Designing an antibody Fv against ribosome-binding factor A

The target is ribosome-binding factor A from a Flavobacteriales bacterium: MSSVRQNKVARLLLKELSIIFQQNGLDWFPNTMVSVTVVRVAPDFSFAKVYLSVFGDIEPKECIKAANLQAKMIRGILGGQIKSQLRITPEIAFYLDDSLDYAEALDEAFKTL

The starting Fv, with VH and VL each numbered sequentially, is: VH: QVQLLESGAELARPGASVKLSCKASGYDFVVYYMQWVRQRPGQGLEWIGAIGTSSGNTRYSQKFKGKATLTADTSSSTASMQLSSLASEDSAVYYCARLGVYEAYWGQGTSVTVSS VL: DIQMTQSPSSLSASLGGKVTITCKANQDISNRLAWYQHKPGKGPRLLIYYAKKLESGISSRFSGSGSGRDYSFSISNLEPEDAATYYCLQYRSLPLTFGGGTKLEIK

Nothing here is tested at the bench, so all structures and all effects on binding are computed predictions.

The first design combines VH R59S with VL L94N and is predicted to destabilize the complex. In CDR-H2, R59 lies against target L26, a contact that serine does not maintain. In CDR-L3, L94 covers target N31 and M33 and makes a backbone hydrogen bond to target D57, whereas asparagine only grazes the area. Both mutations probably leave greasy surface uncovered. The starting Fv remains the running best.

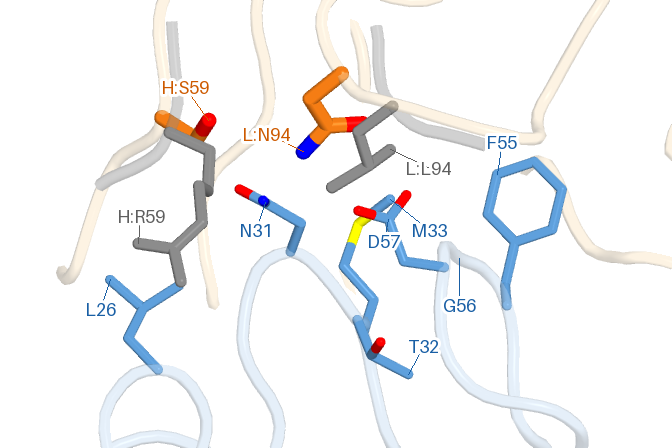
VL L94N and VH R59S, old side chains gray and new ones orange, with target L26, N31, M33 and D57 in blue. Throughout, dashed lines are the polar contacts of just the one model drawn; a bond that most other predictions lack is treated as absent in the text.

With VH T53N and VH R59M, the modelled interface improves. Position 53 in CDR-H2 bonds to target Q22 through its backbone before and after. Methionine at 59 keeps the contact with target L26 and adds target M33; a flexible, uncharged chain plausibly suits these hydrophobic residues better than arginine does. Both mutations are carried forward.

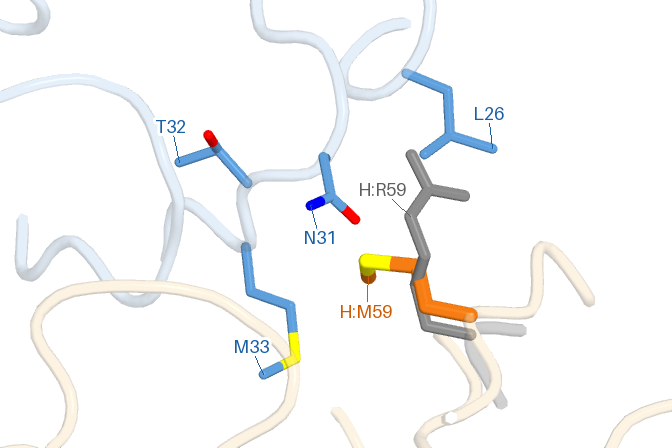
VH R59M with target L26, N31 and M33.

Next come VH G100I and VL R32Q, which together are predicted to stabilize the complex. Glycine in CDR-H3 hardly reaches target F55, but isoleucine settles against the target's strand residues T37 and S53, perhaps filling an empty space. Glutamine in CDR-L1 meets target P60 just as arginine does. New hydrogen bonds link the VH V101 backbone to target S53 and the VL Y91 backbone to that of target G56, although VL R92 loses its salt bridge to target E59. This becomes the running best.

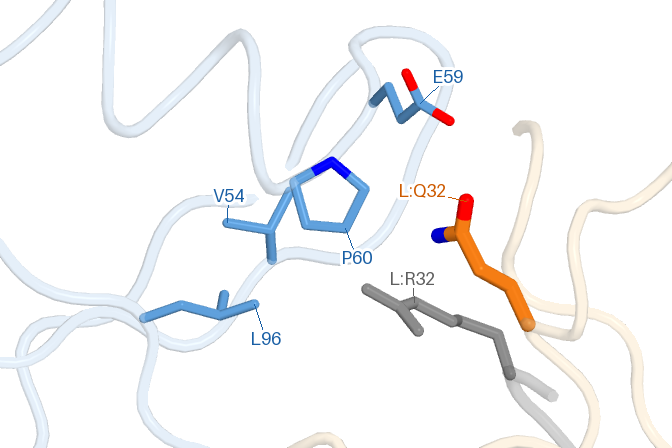
VL R32Q with target V54, E59 and P60.

When VH N53H is paired with VL Y49R, the modelled interface deteriorates. Histidine preserves the backbone bond to target Q22. Framework position 49 trades a faint contact with target S99 for faint ones with target D97 and D98, forming no salt bridge. The cost may be indirect, since hydrogen bonds from the VH S55 backbone to target Q22 and from VH Y102 to target D97 disappear. Neither mutation is kept.

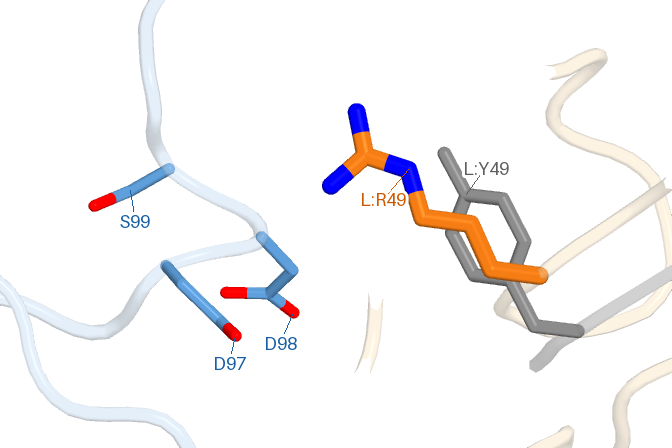
VL Y49R with target D97, D98 and S99.

VH Y33V together with VH Y102L is predicted to destabilize the complex severely. In the running best, Y33 of CDR-H1 rests on target Q22 and M33, while Y102 of CDR-H3 hydrogen-bonds to target D97. Smaller aliphatic side chains offer neither the broad ring nor the hydroxyl. The mutant cannot be placed reliably on the target, so its contacts are unknown, and it is dropped.

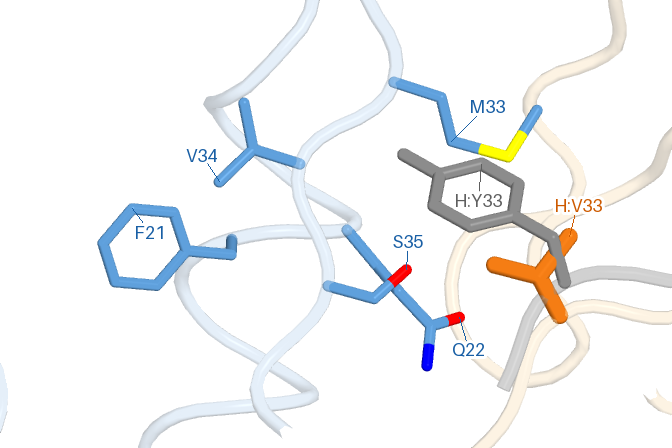
VH Y33V with target F21, Q22 and M33.

The design carrying VH T58L and VL R92F has a modelled interface that deteriorates. Position 58 of CDR-H2 is marginal to target L26 either way. R92 in CDR-L3 hydrogen-bonds to the backbone of target G56 and D57, which a phenyl ring cannot do, and the neighbouring backbone bonds from VL Y91 to target G56 and VL L94 to target N31 also go. This wider loosening may explain the result. The running best stands.

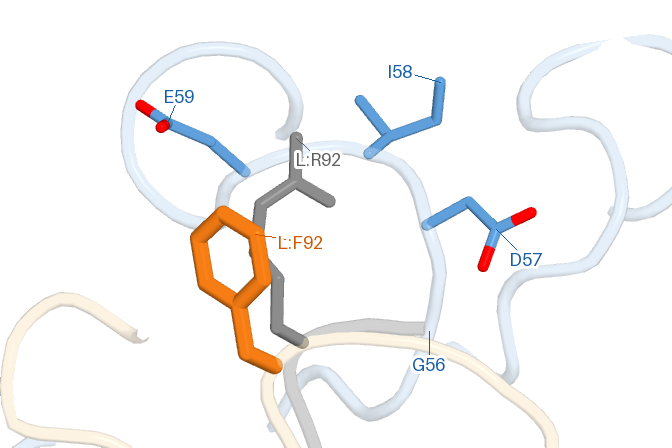
VL R92F with target G56, D57 and E59.

Combining VL Y49F with VL R92D leaves the predicted stability essentially unchanged. Phenylalanine gives up a marginal contact with target S99, and VL K53 lets go of that serine too. Aspartate, like phenylalanine at 92 before it, loses the bonds to the target G56 and D57 backbone, so these seem dispensable while the rest of CDR-L3 holds. With no gain, the mutations are left behind.

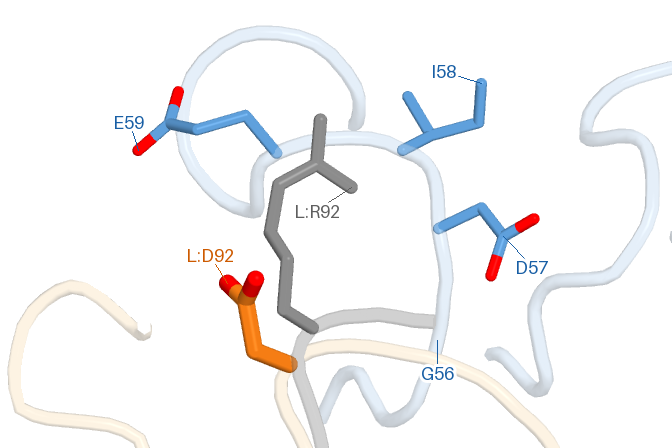
VL R92D with target G56, D57 and E59.

VH M59R and VH I100G restore two starting residues, and the modelled interface deteriorates sharply. Arginine merely skims target L26, P30 and N31, leaving target M33. Glycine abandons target T37 and S53, and the VH V101 backbone bond to target S53 vanishes. Since their earlier partner mutations are still present, methionine and isoleucine evidently matter as a pair, though their shares are unknown. They stay in the running best.

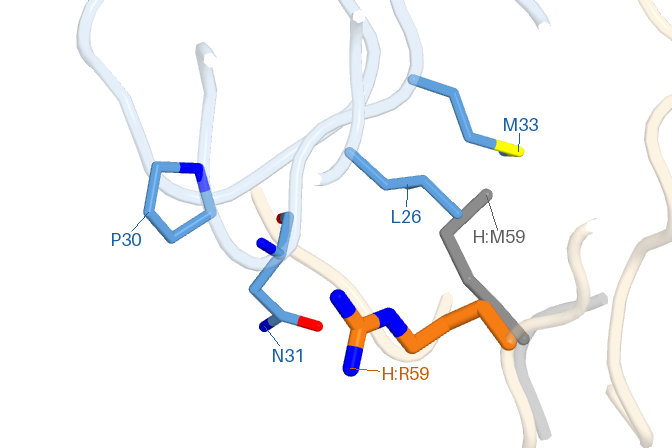
VH M59R with target L26, P30, N31 and M33.

For VH G52L with VL K53E, the prediction is a strongly destabilized complex. G52 in CDR-H2 sits close to target Q22, where a side chain may not fit. K53 in CDR-L2 hydrogen-bonds to target S99, and glutamate would bring negative charge near target D97 and D98. No dependable binding geometry emerges to distinguish these explanations, and the design is discarded.

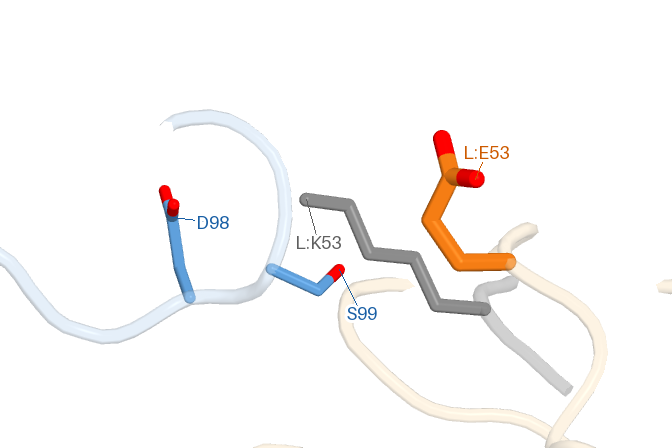
VL K53E with target D98 and S99.

Introducing VH V30Y and VL L94T makes the modelled interface deteriorate markedly. Tyrosine in CDR-H1 retains valine's contact with target K15 and its backbone bond to target Q22. Threonine adds a hydrogen bond to target D57 but loses leucine's hold on target N31, M33 and G56, while VH Y33 slips off target Q22. An extra polar bond apparently does not repay the lost packing, so the running best is retained.

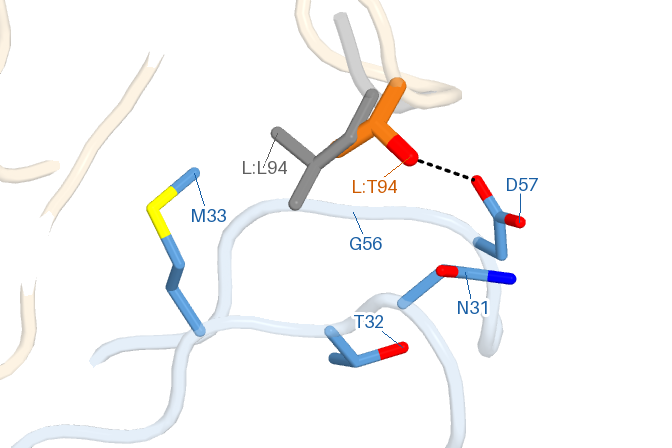
VL L94T with target N31, M33, G56 and D57.

The pair VH S55R and VL L94D is predicted to destabilize the complex greatly. In CDR-H2, arginine gains a salt bridge to target D27 but surrenders serine's hydrogen bonds to target Q22. Aspartate loses leucine's contacts and sits near target D57, where like charges may repel. The Fv shifts on the target, and VH S54 also releases target Q22. Neither mutation goes forward.

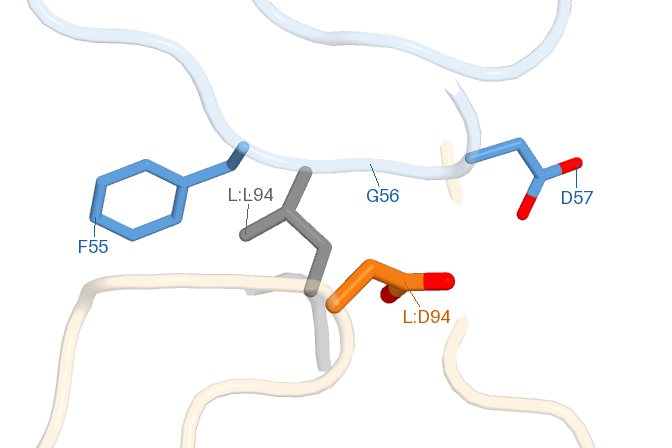
VL L94D with target F55, G56 and D57, the old binder laid onto the new pose.

With VH Y102F and VL S93R, the modelled interface is about as good as before. Phenylalanine cannot hydrogen-bond to target D97, but it spreads over the target's T37, D97, L100 and Y102. Arginine in CDR-L3 loses serine's hydrogen bond to target D57 and forms no salt bridge in its place. Added packing may offset the polar losses. The running best does not change.

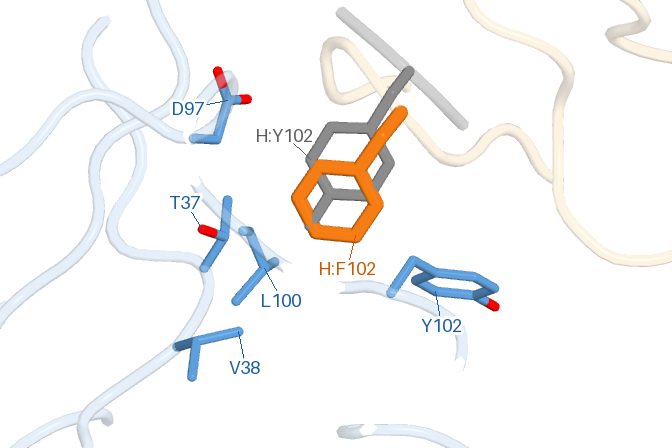
VH Y102F with the target's T37, D97, L100 and Y102.

A design with VH G52D and VH V101R is predicted to destabilize the complex drastically. Aspartate adds bulk and charge near target Q22, and arginine replaces a valine that lies against the hydrophobic ring of target F55. As with leucine at VH 52, the model finds no trustworthy arrangement. That suggests a need for glycine, although each replacement comes with another suspect mutation. The design is set aside.

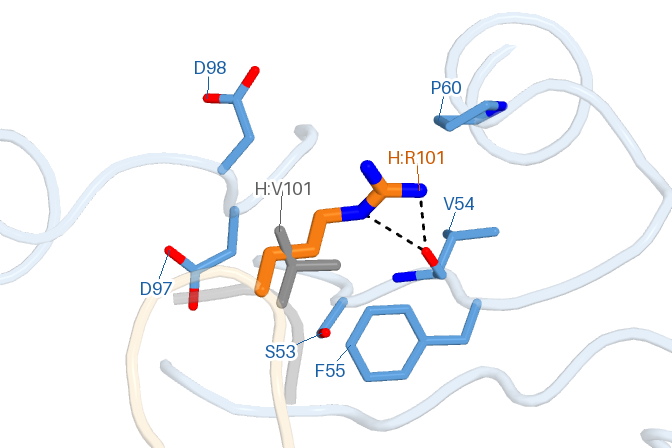
VH V101R with target S53, F55 and D97.

VL Y49Q plus VL Y50A has no appreciable effect on predicted stability. These tyrosines, in the framework and CDR-L2, only brush target S99 and D98 respectively, and their replacements make no lasting contact. VL K53 again releases target S99. This edge of the interface appears to contribute little, and the running best is kept.

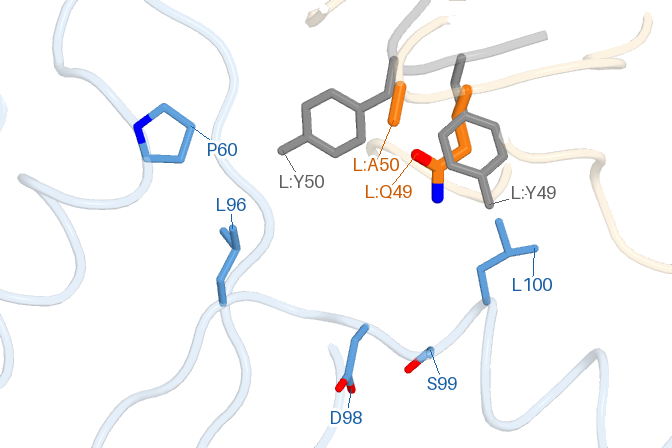
VL Y49Q and VL Y50A with target D98, S99 and L100.

After VH A50M and VH T58N, both in CDR-H2, the modelled interface deteriorates. Methionine touches target M33 as alanine does, and position 58 stays peripheral. However, VH Q35 and VH M59 lose target M33, and VH N57 loses target L26. The larger residue at 50 may displace its neighbours from this patch. Both mutations are dropped.

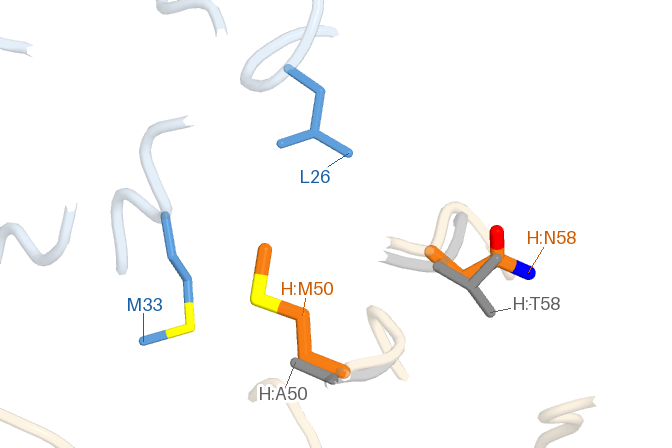
VH A50M and VH T58N with target L26 and M33.

Together, VH N53F and VL S93Y are predicted to destabilize the complex substantially. Phenylalanine keeps the backbone bond to target Q22, so its contacts reveal no penalty. Tyrosine leans on target D57 instead of hydrogen-bonding to it, and the backbone bond between VL Y91 and target G56 breaks. Since the design with arginine at 93 holds level, losing serine's bond is unlikely to be the whole cause; ring bulk at either site may matter. The running best stays.

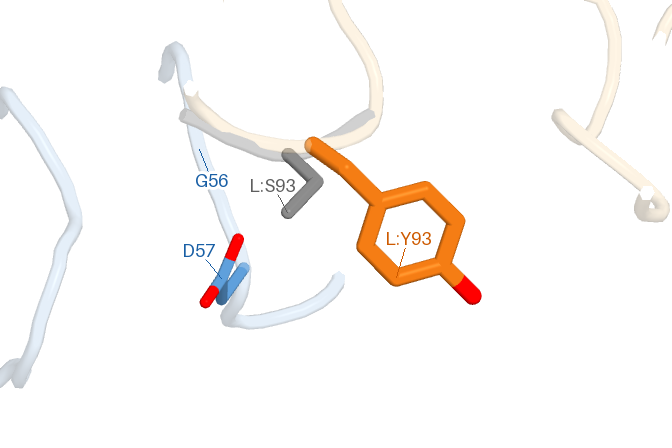
VL S93Y with target G56 and D57.

With VH N53T and VH Y102K, the modelled interface improves. Position 53 returns to threonine, still bonding to target Q22 through its backbone. Lysine lies along target D97 and replaces tyrosine's hydrogen bond with a salt bridge, although VL L94 loses touch with target M33. Charge pairing is a plausible source of the gain, but it is not tested alone. Both mutations are kept.

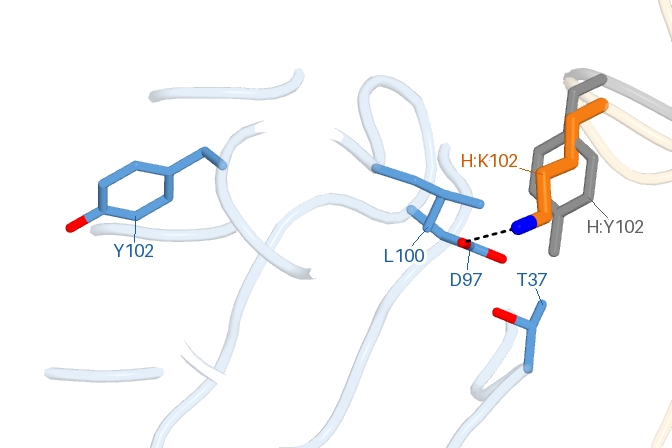
VH Y102K with the target's T37, D97 and L100.

This last design is the best overall, with a confidently modelled interface and far greater predicted stability than the start. It carries VH R59M, VH G100I, VH Y102K and VL R32Q, and its sequence is: VH: QVQLLESGAELARPGASVKLSCKASGYDFVVYYMQWVRQRPGQGLEWIGAIGTSSGNTMYSQKFKGKATLTADTSSSTASMQLSSLASEDSAVYYCARLIVKEAYWGQGTSVTVSS VL: DIQMTQSPSSLSASLGGKVTITCKANQDISNQLAWYQHKPGKGPRLLIYYAKKLESGISSRFSGSGSGRDYSFSISNLEPEDAATYYCLQYRSLPLTFGGGTKLEIK

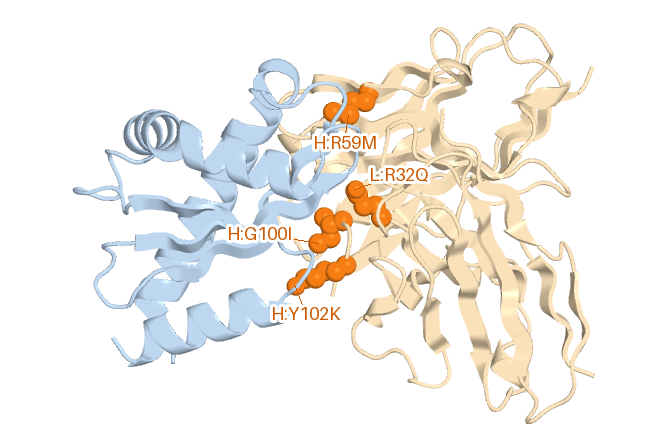
The final complex, target pale blue and binder pale orange, with side chains that differ from the start as orange spheres.

The predictions favor hydrophobic side chains over the target's exposed nonpolar surface: methionine at VH 59 for target L26 and M33, isoleucine at VH 100 for target T37 and S53, and valine at VH 101 for target F55. Around target Q22, they favor tyrosine at VH 33 and a compact CDR-H2, with glycine at 52 and hydrogen-bonding serines at 54 and 55. Target D97 is best matched by lysine at VH 102, and the target loops at N31, G56 and D57 by leucine at VL 94 with the VL Y91 backbone bond intact.

Because mutations come in pairs, these preferences remain inferences. The predictions argue against added bulk at VH 50, 52 and 55, rings at VH 53, and polar replacements at VL 94. They also give little reason to add a charge just because an opposite one is nearby, least of all when it costs existing packing or the hydrogen bonds around target Q22.